# Substitutions in a nanobody designed against dolichyl phosphate glucosyltransferase

The target is a *Flavobacterium* dolichyl phosphate glucosyltransferase, possibly one domain of it, and the binder is a 114-residue nanobody. Every structure and outcome here is computed, and nothing has been measured.

Target: MKVLIVDNERHILTSLGRCLSDLGYEIECCDNTRDAVNSFNAFQPDLLIADISLSVVYPMVPMINKPKANRAGLEVIQYIRNVKKVSTPVMVVSCHSDERVFNKTFELGVNDYAKMPISISDIEARAKRLTSGIDNAIFSLN

Starting nanobody: QVQLVETGGGLVQPGGSLRLSCTASGFIFEFRSMTWYRQAPGKQRELVAVIGSGGSRTNYTDSVRGRFTISRDNTKNMVYLQMNSLKPEDTAVYYCNVGRSDSWGQGTQVTVSS

Numbering runs sequentially along each chain rather than following an antibody scheme.

The nanobody sits across a target strand and its flanking helices. In CDR1, Ile28 and Phe31 pack between the strand and the helix bearing target Arg10 to Arg18. The nanobody's Glu30 pairs with target Arg18, while its Arg32 and Ser33 engage target Glu28. From CDR2, Ser53 hydrogen-bonds to the backbone of target Ile27, and Arg57 pairs with target Glu26. CDR3 meets the other helix at target Arg34, Asn38 and Ala42.

Each mutant carries two nanobody substitutions and is compared with the reference, the best design so far, which is initially the starting sequence.

## Arg100→Tyr and Ser101→Arg

This CDR3 mutant is much less likely to bind, by the model. Tyr100 still packs against target Ala42 but loses the backbone hydrogen bond to Asn38. Arg101 only grazes target Asp35, as serine grazed Asn38. The pose shifts and CDR1 loses packing on the strand, suggesting that the disturbance spreads beyond CDR3.

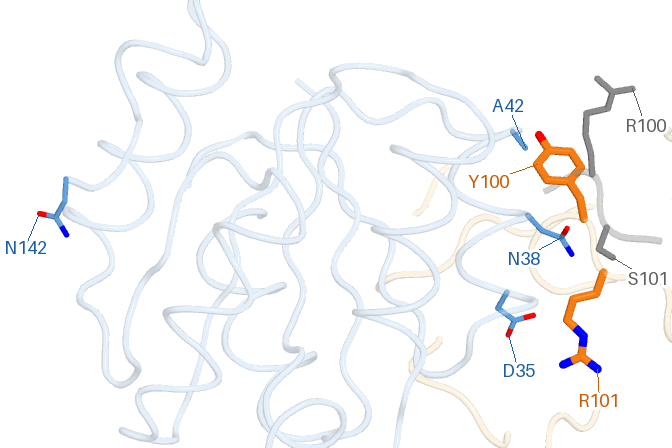
Arg100→Tyr and Ser101→Arg near target Asp35, Asn38 and Ala42, with old side chains gray, new ones orange and target residues blue. The close-ups each come from a single predicted structure, whose polar contacts are dashed; some don't hold up in repeat predictions, and the text doesn't count them.

## Arg32→Glu and Arg100→Lys

Predicted binding is far weaker, and the mutant cannot be placed reliably. In the reference, CDR1's Arg32 forms salt bridges with target Glu28 and Asp35. Glutamate would put a negative charge between those acids, probably a greater disruption than the charge-preserving lysine in CDR3.

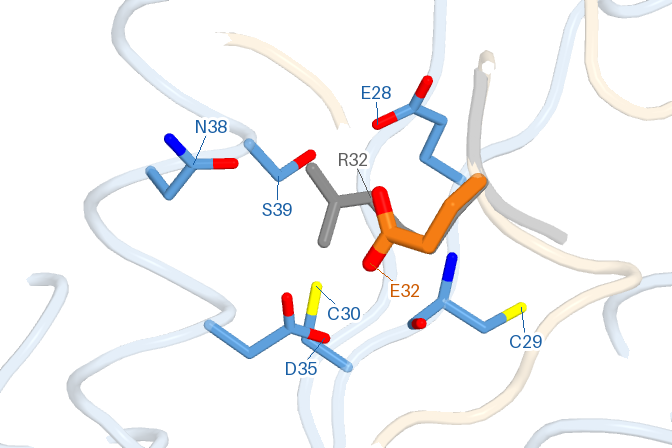
Arg32→Glu, overlaid on the reference pose, near target Glu28 and Asp35.

## Ile28→Asp and Gly99→Met

The model makes binding much less likely and finds no dependable pose. Aspartate replaces the hydrophobic surface that Ile28 lays against target Leu13 and Cys29, and could repel target Asp31. Methionine adds bulk where CDR3's Gly99 skims target Asn38 and Ala42. Either could be responsible.

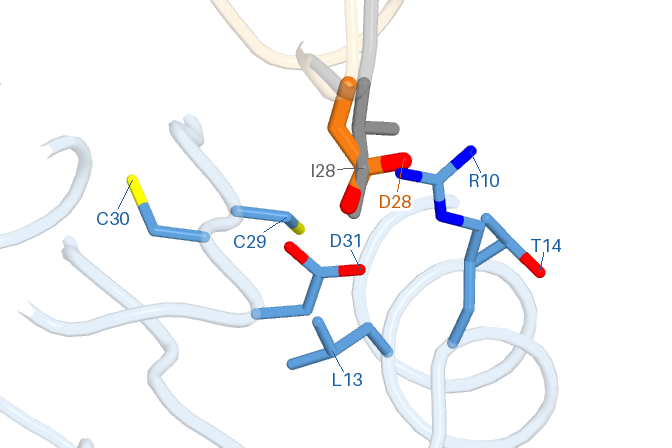
Ile28→Asp, overlaid on the reference pose, near target Leu13, Cys29 and Asp31.

## Val50→Ile and Ser101→Ile

This mutant is predicted to bind far more weakly, with an uncertain orientation. CDR2's Val50 has no lasting target contact, and CDR3's Ser101 only brushes target Asn38, so the contacts do not explain the loss.

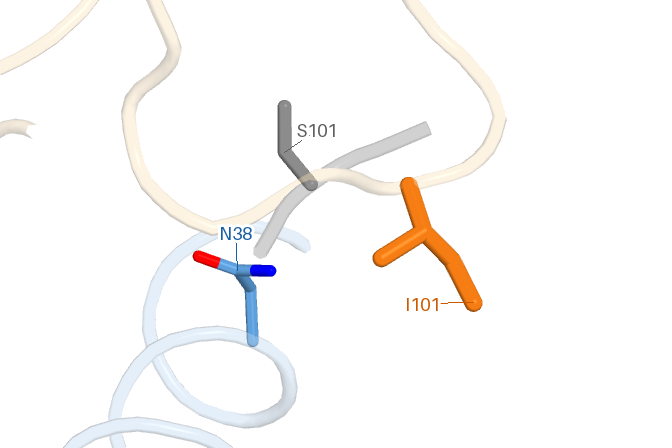
Ser101→Ile, overlaid on the reference pose, beside target Asn38.

## Ile28→Trp and Ser33→His

With these CDR1 substitutions, binding is much less likely, by the model. Trp28 reaches target Asp7 and Cys30 but leaves Leu13. His33 keeps serine's hydrogen bonds to target Glu28 and adds packing there and on Ala42 and Phe43.

Elsewhere, the salt bridges from Arg32 to target Asp35 and from Asp102 to target Arg34 break, as does Arg100's backbone hydrogen bond. The larger rings appear to gain local contact at the expense of the surrounding fit.

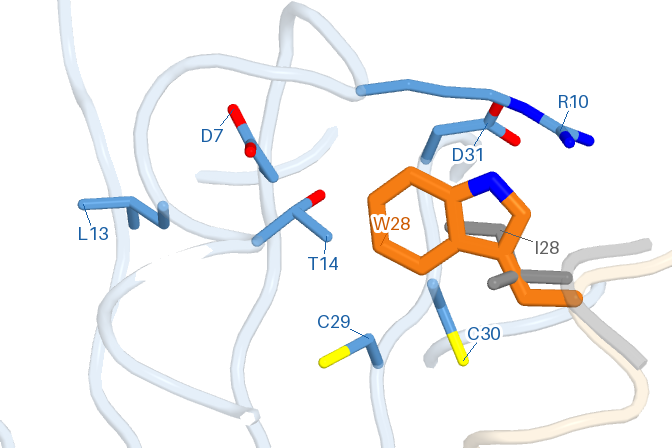
Ile28→Trp among target Asp7, Arg10, Leu13 and Cys30.

## Ser33→Lys and Thr35→Ser

Much weaker binding is predicted, and no clear pose emerges. Lysine might seem a natural partner for target Glu28, but its long chain may not fit where serine's short hydroxyl makes a hydrogen bond. Thr35, also in CDR1, has no persistent target contact, though an indirect effect is possible.

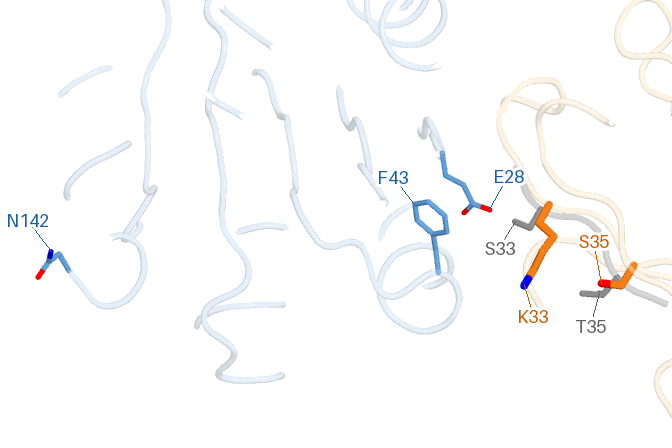
Ser33→Lys and Thr35→Ser with target Glu28 and Phe43.

## Arg32→Lys and Ser33→Tyr

By the model, this CDR1 mutant is far less likely to bind, and its placement is unresolved. Lysine keeps the charge but lacks the broad guanidinium group with which Arg32 reaches target Glu28, Asp35 and Asn38. Tyrosine may also crowd target Glu28, so lysine alone cannot be blamed.

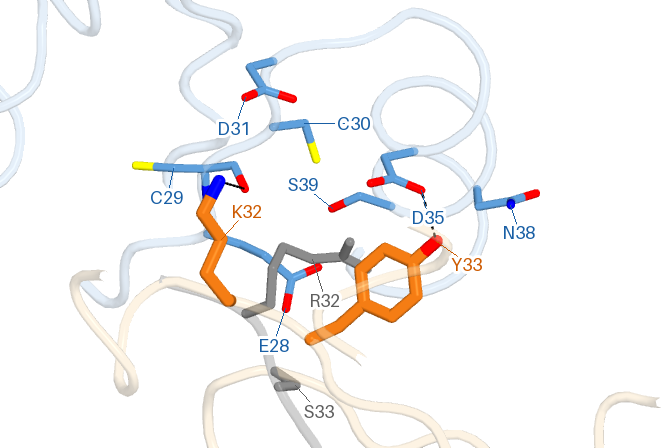
Arg32→Lys and Ser33→Tyr near target Glu28, Asp35 and Asn38.

## Arg57→Met and Gly99→Ser

The predicted affinity falls sharply, leaving no trustworthy pose. Methionine cannot reproduce the salt bridge from CDR2's Arg57 to target Glu26. Serine at 99 may also restrict CDR3, since glycine allows backbone angles that other residues resist.

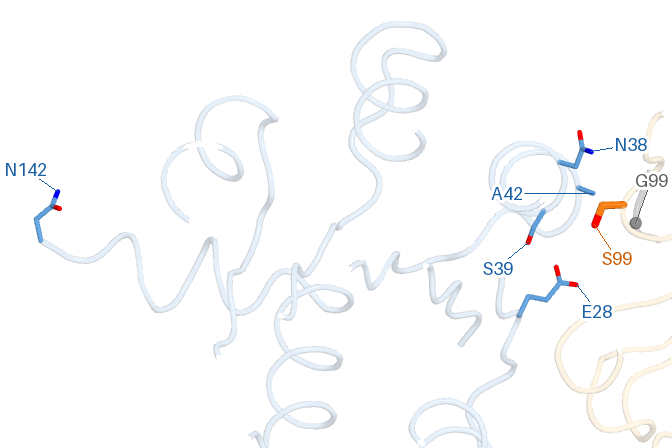
Gly99→Ser near target Asn38, Ser39 and Ala42.

## Phe27→Val and Phe31→Thr

Replacing these CDR1 rings makes binding far less likely, by the model, which settles on no orientation. Phe27 only skirts target Arg10 and Asp35. Phe31, however, packs against Thr14, Gly17 and Arg18 on the target helix and Ile27 to Cys29 on the strand. Threonine is probably too small to span that space.

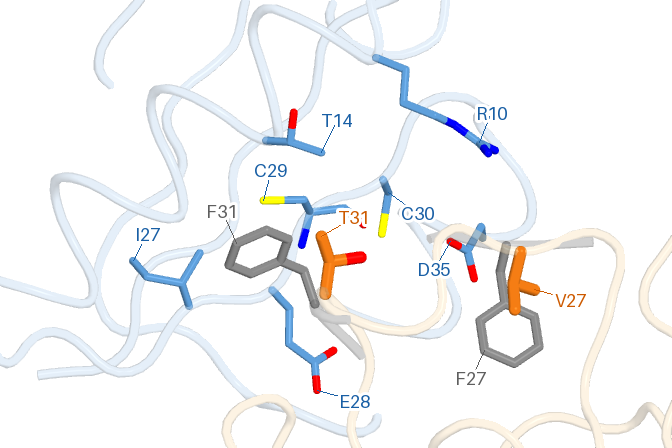
Phe31→Thr and Phe27→Val, overlaid on the reference pose, near target Arg10, Thr14 and Cys29.

## Arg57→Ser and Val98→Ala

The mutant is predicted to bind much more weakly and has no well-defined position. Serine lacks both the reach and the charge that Arg57 offers target Glu26. CDR3's Val98 scarcely meets target Asn38, although shrinking it could alter the loop's support.

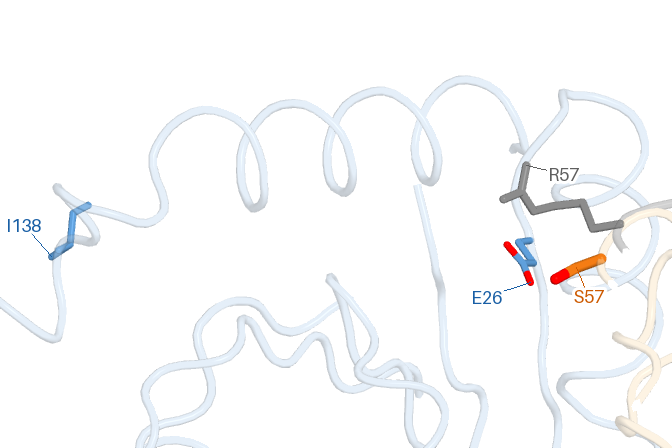
Arg57→Ser with target Glu26 and Ile138.

## Phe31→Glu and Arg100→Tyr

The modelled chance of binding drops steeply, and the pose becomes uncertain. Glutamate would place a charge where Phe31's ring packs between the target's helix and strand, probably at a cost in lost hydration. Tyr100 appeared in an earlier weakened mutant and may contribute too.

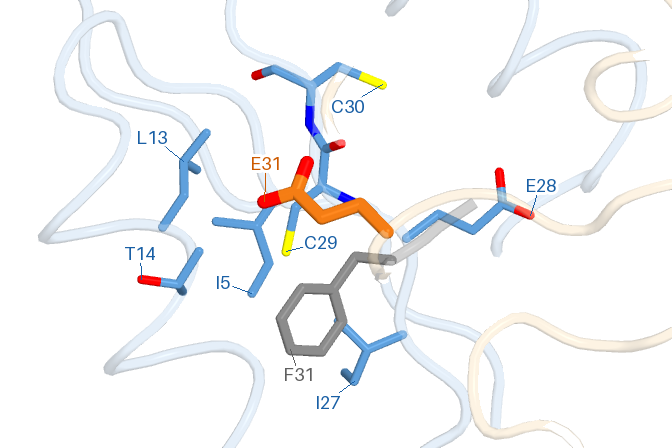
Phe31→Glu, overlaid on the reference pose, near target Leu13, Thr14 and Cys29.

## Phe27→Tyr and Arg32→Ile

Binding is predicted to be far weaker for this CDR1 pair, with no convincing complex. Tyrosine adds only a hydroxyl at the interface's edge. Isoleucine removes the charge that pairs with target Glu28 and Asp35, making it the likelier cause.

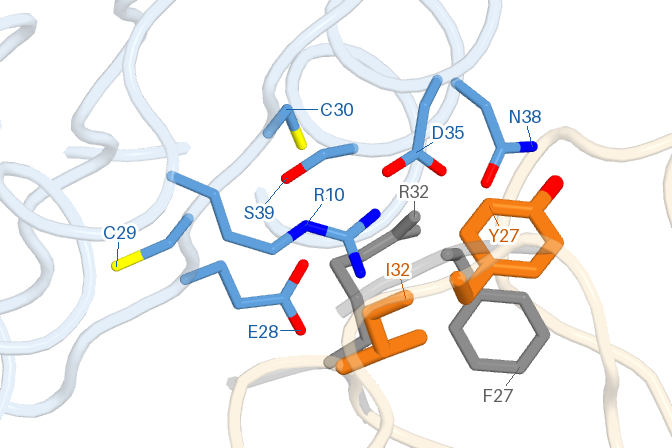
Arg32→Ile and Phe27→Tyr, overlaid on the reference pose, near target Arg10, Glu28 and Asp35.

## Ile28→Val and Phe31→Asn

The model rates this mutant much less likely to bind and cannot position it securely. Valine shortens the side chain lying on target Leu13, while asparagine replaces the ring beside target Thr14 with a small polar amide. Together they plausibly leave CDR1's hydrophobic contact underfilled.

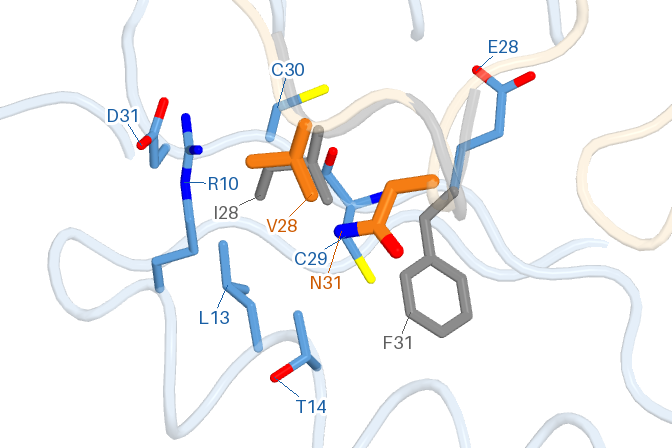
Phe31→Asn and Ile28→Val, overlaid on the reference pose, near target Leu13, Thr14 and Cys29.

## Ile28→Met and Arg100→Gly

This mutant is predicted to bind more tightly and becomes the reference, with both substitutions carried forward. Met28 packs against the same target residues as isoleucine: Arg10, Leu13, Cys29 and Asp31. Gly100 loses the backbone hydrogen bond to target Asn38 and only skims that residue and Ala42. Arg32 also loses its hydrogen bond to target Asn38, and Phe31 its packing on target Ile27.

These contacts do not account for the gain. Flexible methionine may fit more comfortably, or glycine may relax CDR3, but the effects cannot be separated.

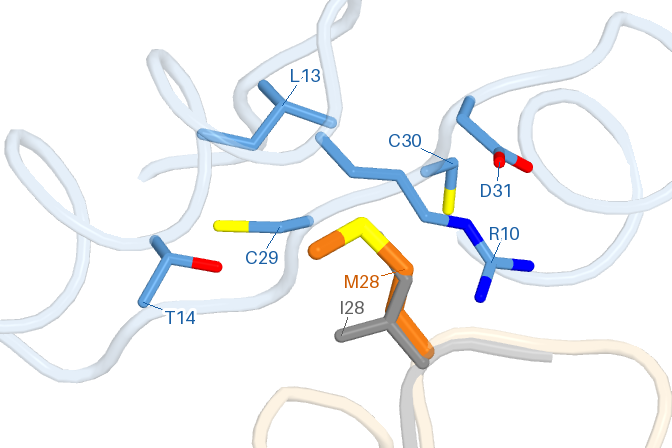
Ile28→Met among target Arg10, Leu13, Cys29 and Asp31.

## Glu30→Asp and Ser33→Leu

Against the new reference, this CDR1 mutant is much less likely to bind, by the model. Asp30 loses the salt bridge to target Arg18, presumably because it is shorter. Leu33 packs on target Glu28 and keeps the backbone hydrogen bond, but has no hydroxyl for the side-chain one. Arg32 also loses the packing it makes on target Asp35 in the reference.

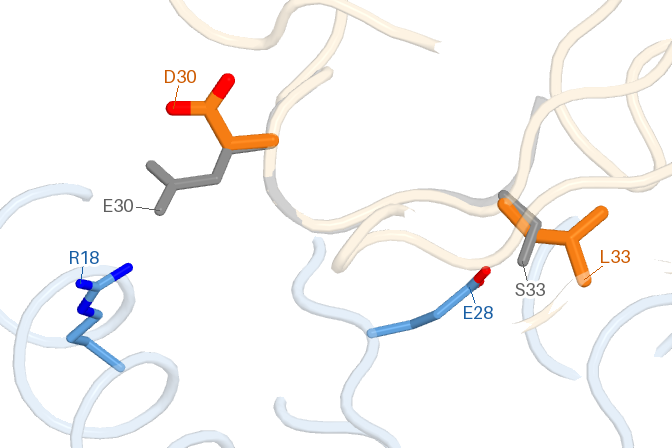
Ser33→Leu and Glu30→Asp with target Glu28 and Arg18.

## Arg32→Leu and Ser33→Asp

Far weaker binding is predicted, without a reliable pose. Leucine cannot form Arg32's salt bridges, and aspartate brings a negative charge beside target Glu28. CDR1 would thus be expected to repel the acidic patch it previously complemented.

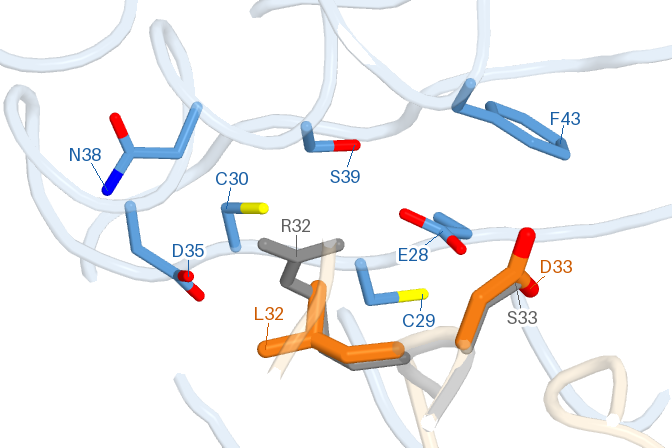
Arg32→Leu and Ser33→Asp, overlaid on the reference pose, near target Glu28 and Asp35.

## Phe31→Leu and Arg57→Glu

By the model, binding becomes far less likely and the orientation is unclear. Leucine is hydrophobic but lacks Phe31's broad, flat face for the target's helix and strand. Glu57 would turn attraction to target Glu26 into repulsion, so this mutant does not establish whether leucine alone is tolerated.

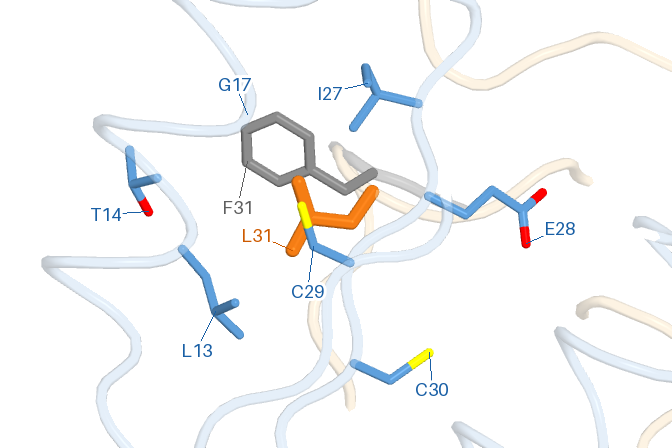
Phe31→Leu, overlaid on the reference pose, near target Thr14, Gly17 and Cys29.

## Val50→Leu and Gly52→Asn

The predicted binding tightens, and both CDR2 substitutions are kept. Leu50, like valine, has no regular target contact. Asn52 packs on target Glu26, where glycine made no steady contact. Arg57 stops packing on that residue but keeps its salt bridge, and Met28 loses contact with target Asp31. The added side chain at 52 may explain the gain, though Leu50 could help by shaping the loop.

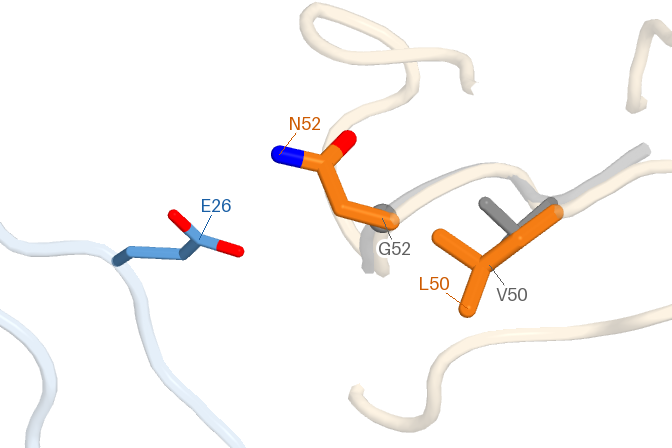
Gly52→Asn and Val50→Leu with target Glu26.

## The final design

The best design carries Ile28→Met, Val50→Leu, Gly52→Asn and Arg100→Gly. It is predicted to bind much more tightly than the starting nanobody, and its interface is modelled with confidence.

Final nanobody: QVQLVETGGGLVQPGGSLRLSCTASGFMFEFRSMTWYRQAPGKQRELVALINSGGSRTNYTDSVRGRFTISRDNTKNMVYLQMNSLKPEDTAVYYCNVGGSDSWGQGTQVTVSS

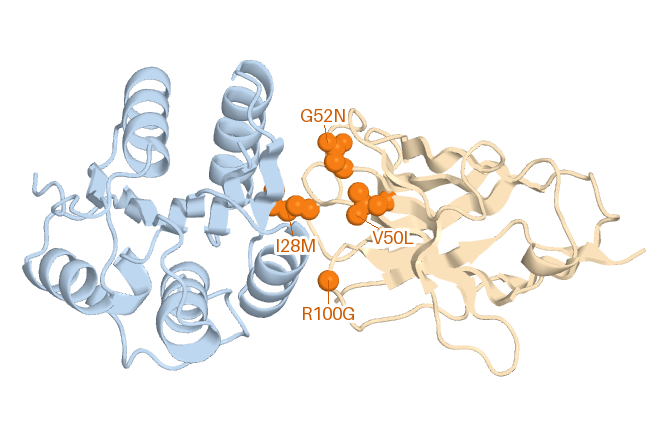
The final complex, with the target pale blue, the nanobody pale orange and side chains that differ from the start as orange spheres.

## What this target wants from a binder

Because substitutions came in pairs, each positional preference is an inference. The predictions favor an interface centered on CDR1. Position 28 suits a medium-sized hydrophobic side chain, such as methionine, against target Arg10, Leu13 and Cys29. Position 31 suits phenylalanine, filling the space between helix and strand while its backbone hydrogen-bonds to target Cys29. The target's Glu28 and Asp35 call for arginine at 32, with a small serine at 33 hydrogen-bonding to Glu28. Glutamate at 30 has the reach for target Arg18.

Around this center, the predictions favor Arg57 and Asn52 at target Glu26, Ser53 at the backbone of target Ile27, and Asp102 opposite target Arg34. Position 100 needs no side chain, at least alongside Met28.

They argue against shrinking Phe31, enlarging Ser33, placing aspartate or tryptophan at 28, and removing or reversing the charges at 32 and 57. Even lightly engaged positions, including 98, 99 and 101, warrant caution, and added contacts are a poor bargain when the existing salt bridges are lost.